Designing a nanobody against a RelE/ParE family toxin

The target is a RelE/ParE family toxin from a type II toxin-antitoxin system of Nonomuraea. The site addressed here is mostly helical, with contributions from a strand and a loop.

Target sequence: MKVPVHFAPGVKDALRLAPLTLRASIVDALLDLADDPTPPDAVPYAEIPGAYELVTPTFRALYTYGPDDIDHVSIWVLHINT

Starting nanobody: QVQLQESGGGLVQAGGSLRLSCTTSGRTYGIYRMSWFRQAPGEEREFVGAIDRIEILIDYADSVKGRFTISRDNAKNTFYLQMNSLKTEDTAVYYCAAGRRVSVVYGDNAAYWGQGTQVTVSS

Co-folded model of the target and the binder:
């Protein structure tokens, strides 16, 4: 079952402005995350409980994985650094 | 295996609206992009529009921009084509298609196709 992916304010809009090749690679990586939310290359982010940083050669994504309300699990993409 | 089923086609007067649905079933692992295509008799198949699963890459053919909108309902495994301000030129069989990774060539290499639904726009 695929986990829903949500975006903090402004993140989705910023992604839509990224250069096409980078944007497509970020989308592929986020969809991989929806299928496997804690892959080996996602490192726990100590400053925020439940947060991880996905590190790739071309970008870093800070996200949370866990409940977003009662009994729902989702991914929230908080920030993307390129 | 992914199976795609279109619905919502029919006869409509020019200026009218229709909403097509595409329901996916089976295993959707690795399906990142959903697309609509259309084909009129004697014509080559034409790209209409596409959307990825997280709605970052949304694209439309110039001939339909501003009139057609693609959307998704992930809870229902369904994606939609809302067609407004229809023209007789929009008459075609409409196909939904499912594609693999978004980052492989920014053209549609659909792996799975539906059987199509007829849309007929009368003047």
């Amino acid at each position: 079952m695929k986990v829903p992916v949500h975006f903090a304010p402004g993140v989705k809009d910023a992604l839509r402005l990224a250069p096409l090749t980078l944007r497509a690679s970020i989308v592929d990586a986020l969809l991989d995350l929806a299928d496997d939310p804690t892959p080996p290359d996602a490192v726990p982010y100590a400053e925020i409980p439940g947060a991880y940083e996905l590190v790739t050669p071309t970008f870093r994504a800070l996200y949370t994985y866990g409940p977003d309300d009662i009994d729902h699990v989702s991914i929230w993409v908080l920030h993307i650094n390129t | 295996q992914v199976q795609l089923q279109e619905s919502g086609g029919g006869l409509v007067q020019a200026g009218g609206s229709l909403r097509l649905s595409c329901t996916t079933s089976g295993r959707t692992y690795g399906i990142y992009r959903m697309s609509w295509f259309r084909q009129a008799p004697g014509e080559e198949r034409e790209f209409v529009g596409a959307i990825d699963r997280i709605e970052i890459l949304i694209d439309y053919a110039d001939s339909v921009k501003g009139r057609f909108t693609i959307s998704r309902d992930n809870a229902k495994n369904t994606f939609y084509l809302q067609m407004n301000s229809l023209k007789t030129e929009d008459t075609a069989v409409y196909y939904c298609a499912a594609g693999r990774r978004v980052s492989v060539v920014y053209g549609d290499n659909a792996a799975y196709w539906g059987q199509g639904t007829q849309v007929t726009v009368s003047s």

On the target, the site combines hydrophobic residues (Val5, Phe7, Leu15, Leu20, Ala24, Val27, Leu30, Leu31), an acidic row (Asp28, Asp32, Asp35) and basic residues (Lys2, Lys12, Arg16, Arg23). Numbering is sequential along each chain and follows no antibody scheme.

All structures and binding changes here are computed predictions, not measurements. Each candidate edits the current lead, initially the starting nanobody, and is compared with it. Edited residues belong to the binder, and the partners they touch belong to the target.

Q: Binder Tyr32 lies against target Asp28, Leu31 and Asp32, hydrogen bonding to the last, while Ile54 nestles among Val5, Val27, Leu30 and Leu31. What does Y32F+I54V do?

A: It is expected to reduce affinity sharply, and no reliable binding pose emerges. Losing the hydroxyl, shrinking the hydrophobic contact, or both could be responsible.

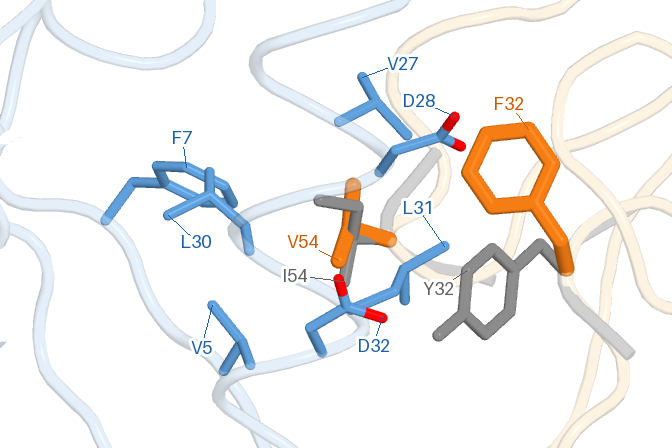
Y32F+I54V is overlaid on the lead's pose near target Val27, Leu31 and Asp32, with old side chains gray, new ones orange and target residues blue. Throughout, dashed lines are the polar contacts of just the one model drawn; only those that persist from model to model count as bonds in the text.

Q: Binder Arg101 forms a salt bridge with target Asp32, and Val102 touches Ala24, Val27 and Asp28. What if they change along with the same two positions, in Y32N+I54L+R101Y+V102R?

A: The candidate comes out far behind in the prediction, its placement uncertain. Replacing both partners of target Asp32 may contribute, though no single edit can be blamed.

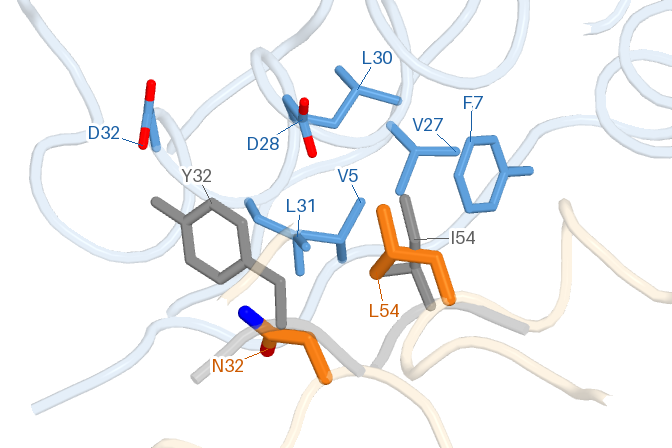
Y32N and I54L appear beside target Val5, Leu31 and Asp32.

Q: Tyr29 rests on target Asp35, and Ser103 hydrogen bonds to Asp28 through both backbone and side chain. How does Y29F+S103G fare?

A: Predicted affinity falls steeply, with no dependable pose. Each edit removes a hydroxyl, and glycine may also loosen the CDR3 loop.

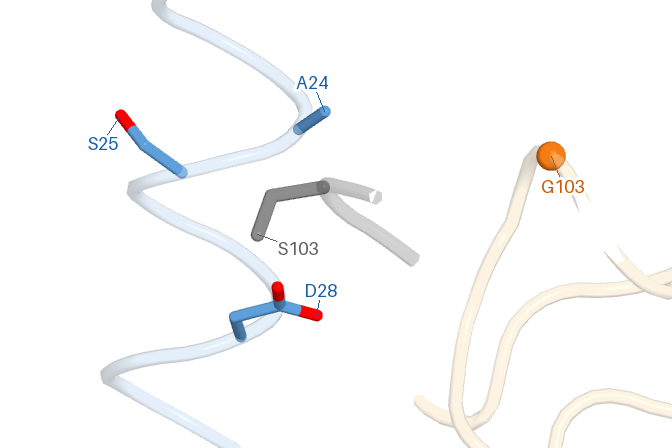
S103G is overlaid on the lead's pose near target Ala24, Ser25 and Asp28.

Q: Next to Tyr29 and its Asp35 contact, binder Gly30 only grazes target Lys2 and Asp35. What follows from Y29Q+G30E?

A: This pair is expected to reduce affinity greatly. The pose is unresolved, but a new carboxylate near Asp35 could be repelled.

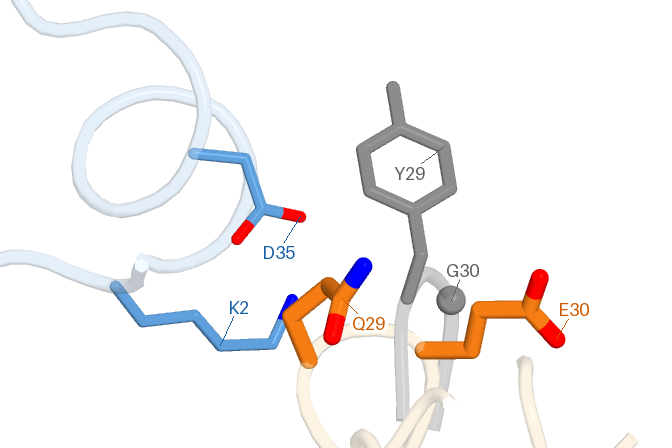
Y29Q+G30E is overlaid on the lead's pose near target Lys2 and Asp35.

Q: What about S103I alone, at the serine that hydrogen bonds to target Asp28?

A: It comes out behind in the prediction. Its contacts are uncertain, but isoleucine cannot make a side-chain hydrogen bond, a plausible cost beside an aspartate.

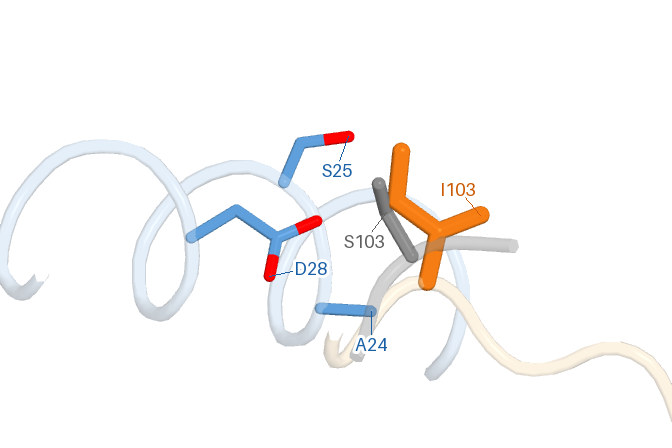
S103I is shown with target Ala24, Ser25 and Asp28.

Q: What does Y32E do, replacing the ring that meets target Asp28, Leu31 and Asp32?

A: A large reduction in affinity is expected. No trustworthy pose results, probably because glutamate brings negative charge to an already acidic surface.

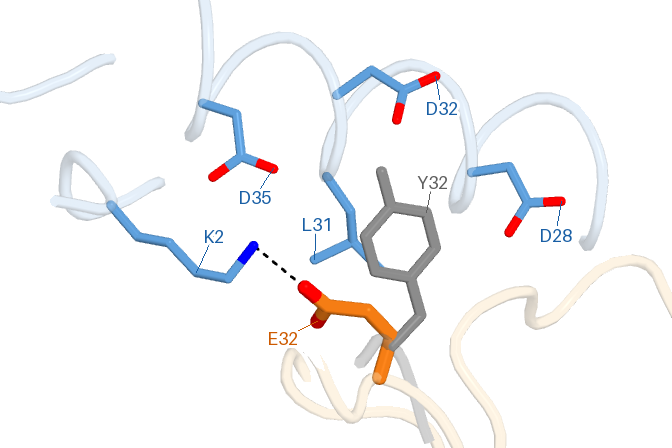
Y32E is shown with target Asp28, Leu31, Asp32 and Asp35.

Q: Ile54 sits on the target's hydrophobic patch, while Gly99 makes no consistent contact. How does I54L+G99S compare?

A: It comes out ahead in the prediction and becomes the current lead. Leu54 keeps Val5, Leu30 and Leu31, gives up Val27 and adds a backbone hydrogen bond to Lys12, while binder Arg53 loses its salt bridge to Asp35. Leucine may fit the patch better, although Ser99, still without a steady partner, could help indirectly.

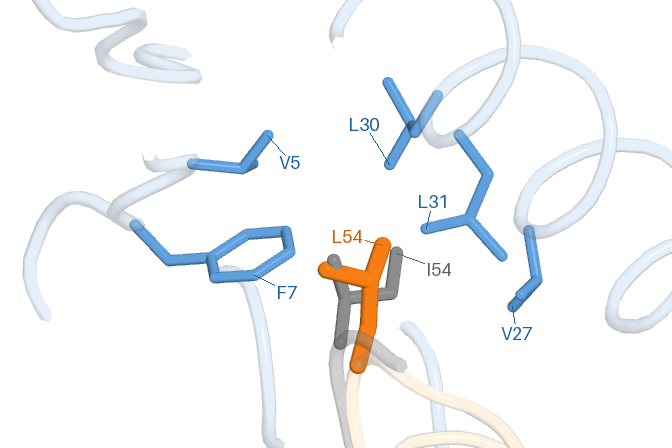
I54L is shown among target Val5, Phe7, Val27, Leu30 and Leu31.

Q: Tyr32 contacts the acidic row, and Arg53 leans on target Leu31 near the like-charged Lys2. What happens with Y32W+R53V?

A: The prediction puts it far behind, without a settled pose. Any relief of charge repulsion may be outweighed by tryptophan's bulk or valine's shorter reach.

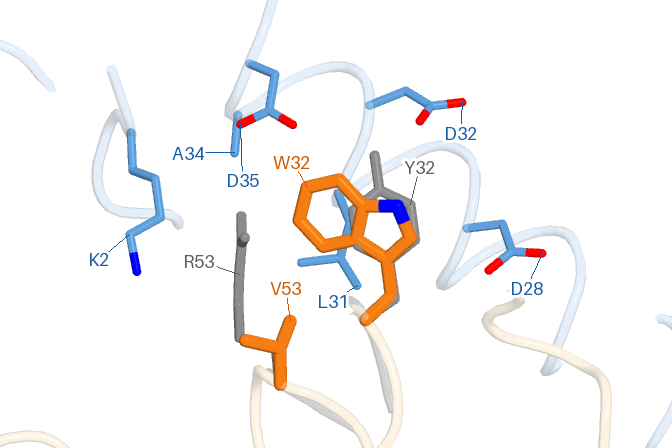
Y32W+R53V is overlaid on the lead's pose near target Lys2, Leu31 and Asp32.

Q: Ile56 touches target Lys12, Leu15, Arg23 and Val27, Tyr32 and Arg101 both engage Asp28 and Asp32, and Val104 has no regular partner. What does Y32N+I56Q+R101Y+V104T bring?

A: Expected affinity drops heavily, and the binder cannot be placed reliably. The edits plausibly weaken hydrophobic packing and charge pairing together.

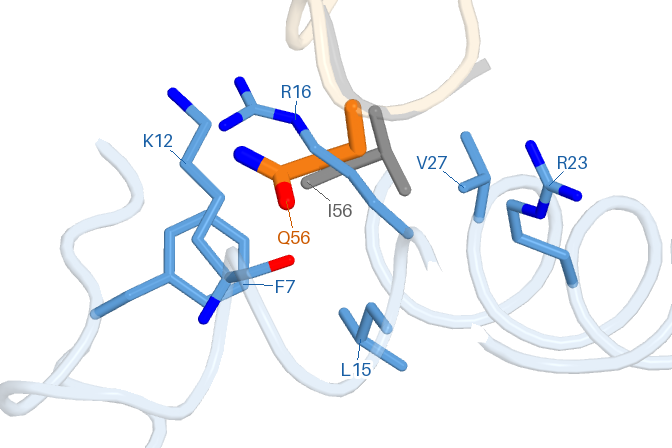
I56Q is overlaid on the lead's pose near target Lys12, Leu15, Arg23 and Val27.

Q: Leu54 fits against target Val5, Leu30 and Leu31. How does L54H turn out?

A: It is expected to reduce affinity severely. The pose is unclear, but a polar ring probably suits this greasy patch poorly.

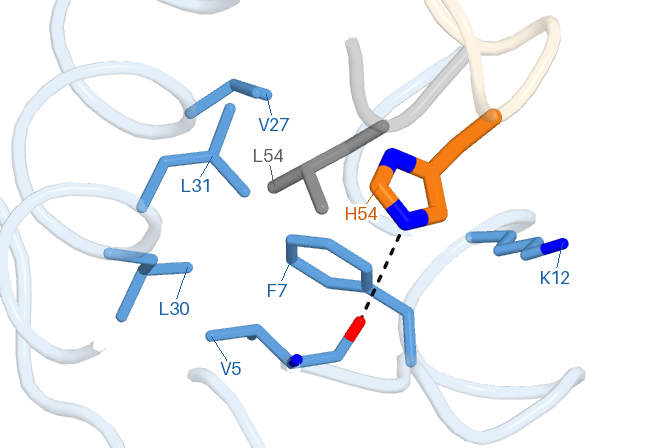
L54H is shown with target Val5, Lys12, Leu30 and Leu31.

Q: Leu57 lies along target Leu20, Arg23 and Ala24. What does the isomer swap L57I do?

A: It is expected to enhance affinity and joins the current lead. Ile57 touches the same residues, and binder Leu54 loses its backbone bond to Lys12, so the contacts do not explain the gain.

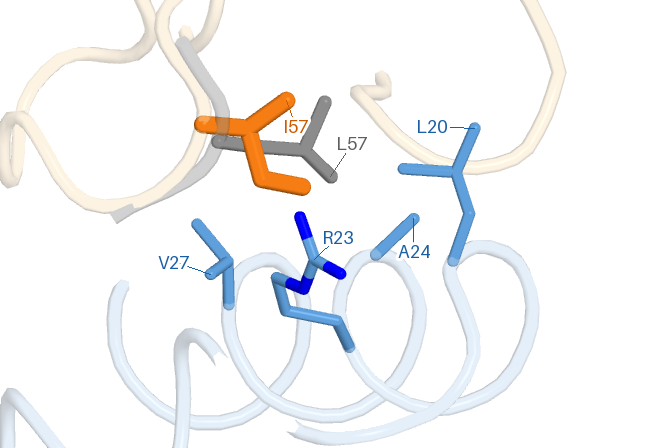
L57I appears beside target Leu20, Arg23, Ala24 and Val27.

Q: Tyr29 meets target Asp35, and Asp52 sits against Val27. Where does Y29L+D52E land?

A: It lands far behind in the prediction, with no credible pose. The aromatic ring may be missed, or the longer glutamate may crowd Val27.

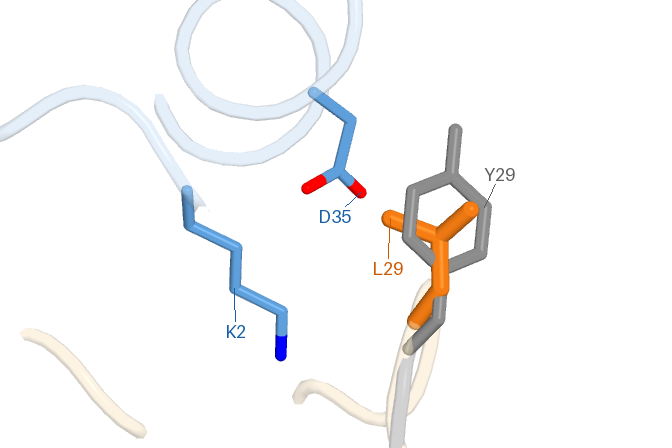
Y29L is shown with target Lys2 and Asp35.

Q: Tyr32 now hydrogen bonds to both the side chain and backbone of target Asp32, and Leu54 still covers the hydrophobic patch. What comes of Y32T+L54G?

A: Modelled affinity is greatly reduced and the pose is doubtful. Threonine probably cannot reach as far as tyrosine, and glycine leaves no side chain for the patch.

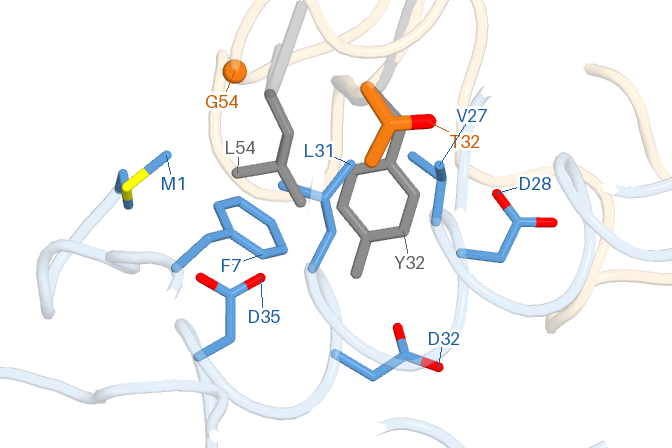
Y32T+L54G is overlaid on the lead's pose near target Val27, Leu31 and Asp32.

Q: What about Y32K, at the same tyrosine facing target Asp28, Leu31 and Asp32?

A: It comes out about level in the prediction and is not kept. Lys32 retains Leu31 and forms salt bridges with both aspartates, but binder Arg101 loses its bridge to Asp32 and Ser103 its backbone bond to Asp28. Gains and losses seem to cancel.

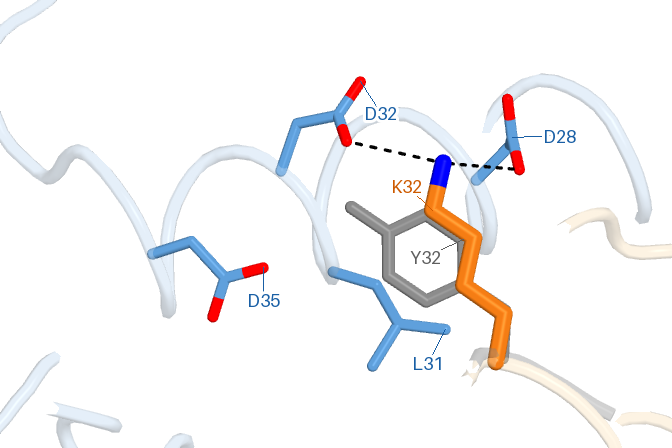
Y32K is shown with target Asp28, Leu31, Asp32 and Asp35.

Q: With Tyr32 on the acidic row and Asp52 against target Val27, how does Y32L+D52I fare?

A: Much weaker binding is predicted, with no firm pose. Leucine's side chain cannot hydrogen bond to the aspartates, and branched isoleucine may fit position 52 badly.

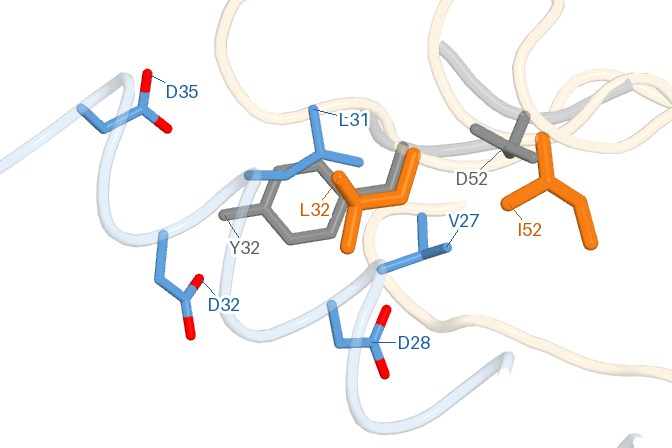
Y32L+D52I is overlaid on the lead's pose near target Val27, Asp28 and Asp32.

Q: What does D52F alone do to the contact with target Val27?

A: The candidate falls far behind in the prediction, and its contacts cannot be trusted. Despite the hydrophobic neighbor, there may be no room for a ring, or the aspartate may support the shape of CDR2.

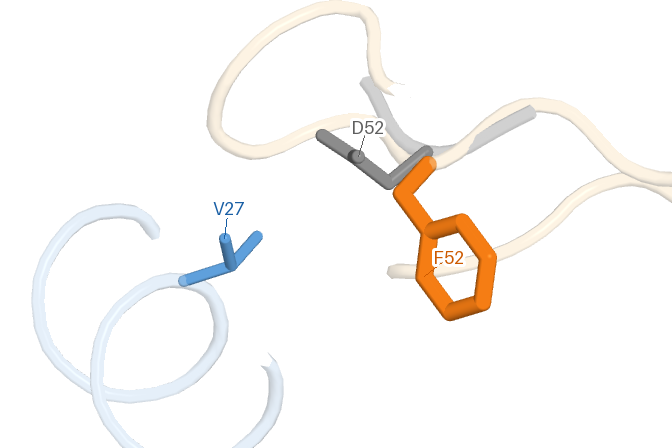
D52F is overlaid on the lead's pose beside target Val27.

Q: Tyr29 rests on target Asp35, and Arg101 now bridges to both Asp28 and Asp32. What is the effect of Y29S+R101G?

A: It is expected to reduce affinity. Ser29 merely brushes Lys2, and Gly101 hardly reaches Asp28. The missing salt bridges are a likely cost, though the lost ring may also matter.

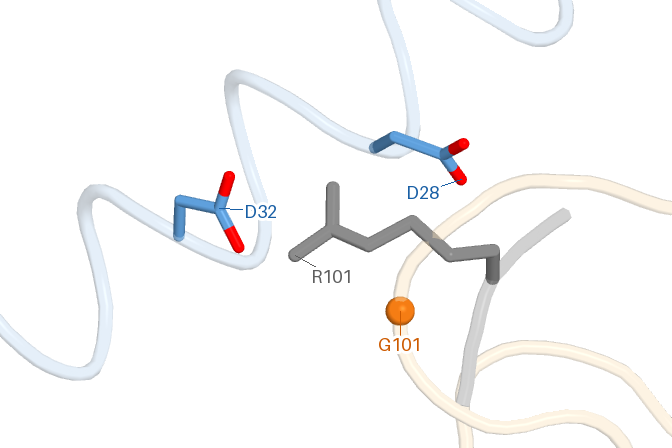
R101G is shown with target Asp28 and Asp32.

Q: Tyr29 and Tyr32 line the acidic row, Arg53 touches target Leu31 and again bridges to Asp35, and Val105 has no lasting contact. How does Y29S+Y32K+R53F+V105R compare?

A: It comes out far ahead in the prediction and becomes the current lead. Lys32 bridges to Asp28 and Asp32 and hydrogen bonds to the backbone of Asp28, while Phe53 lies against Lys2 and Leu31. Ser29 only skims Asp35, which gains a hydrogen bond from the backbone of binder Gly30, and Arg105 finds no steady partner. Binder Val102 adds packing, while Arg101 loses its Asp32 bridge and Ser103 its backbone bond to Asp28. Since Y32K alone is neutral, the gain seems to need at least one companion edit. Removing a positive charge near target Lys2 is one possible reason.

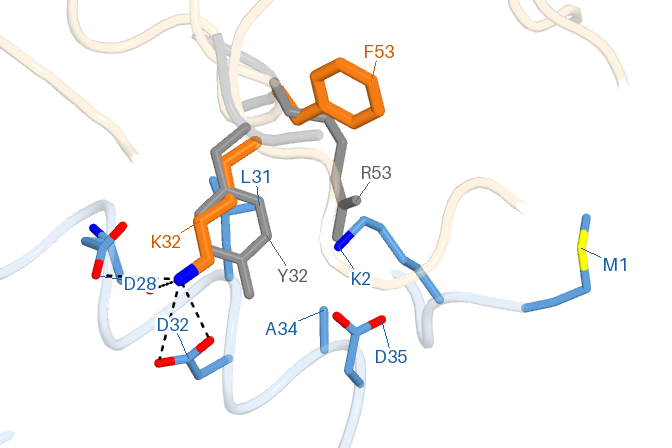
Y32K and R53F are shown with target Lys2, Asp28, Leu31 and Asp32.

That candidate is the best overall, with predicted affinity far above that of the starting nanobody. It carries Y29S+Y32K+R53F+I54L+L57I+G99S+V105R, and its interface is modelled with confidence.

Final sequence: QVQLQESGGGLVQAGGSLRLSCTTSGRTSGIKRMSWFRQAPGEEREFVGAIDFLEIIIDYADSVKGRFTISRDNAKNTFYLQMNSLKTEDTAVYYCAASRRVSVRYGDNAAYWGQGTQVTVSS

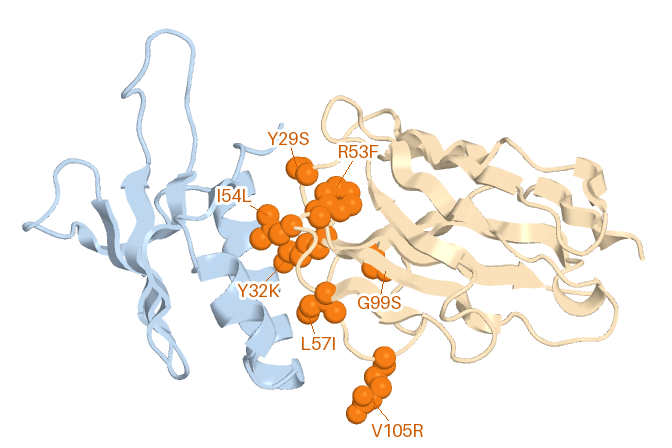
The final complex shows the target in pale blue and the binder in pale orange, with side chains that differ from the start as orange spheres.

The predictions favor a binder whose CDR2 covers the target's hydrophobic surface with aliphatic side chains: Leu54 on Val5, Leu30 and Leu31, Ile56 on Phe7, Leu15 and Val27, and Ile57 on Leu20 and Ala24. Binder Phe53 and Val102 extend this cover, and the short Asp52 is preferred beside target Val27.

At the acidic row, they favor a residue at binder position 32 that reaches across target Leu31 and donates hydrogen bonds, as tyrosine and lysine do. Backbone hydrogen bonds from binder Gly30, Ile31, Glu55 and Val102 to target Asp35, Lys2, Arg16 and Asp28, respectively, complete the modelled interface.

Single edits argue against glutamate at binder position 32, phenylalanine at 52, histidine at 54 and isoleucine at 103. Combined edits suggest, less firmly, avoiding a smaller residue at 54, a polar one at 56, an acid at 30 and the removal of Arg101.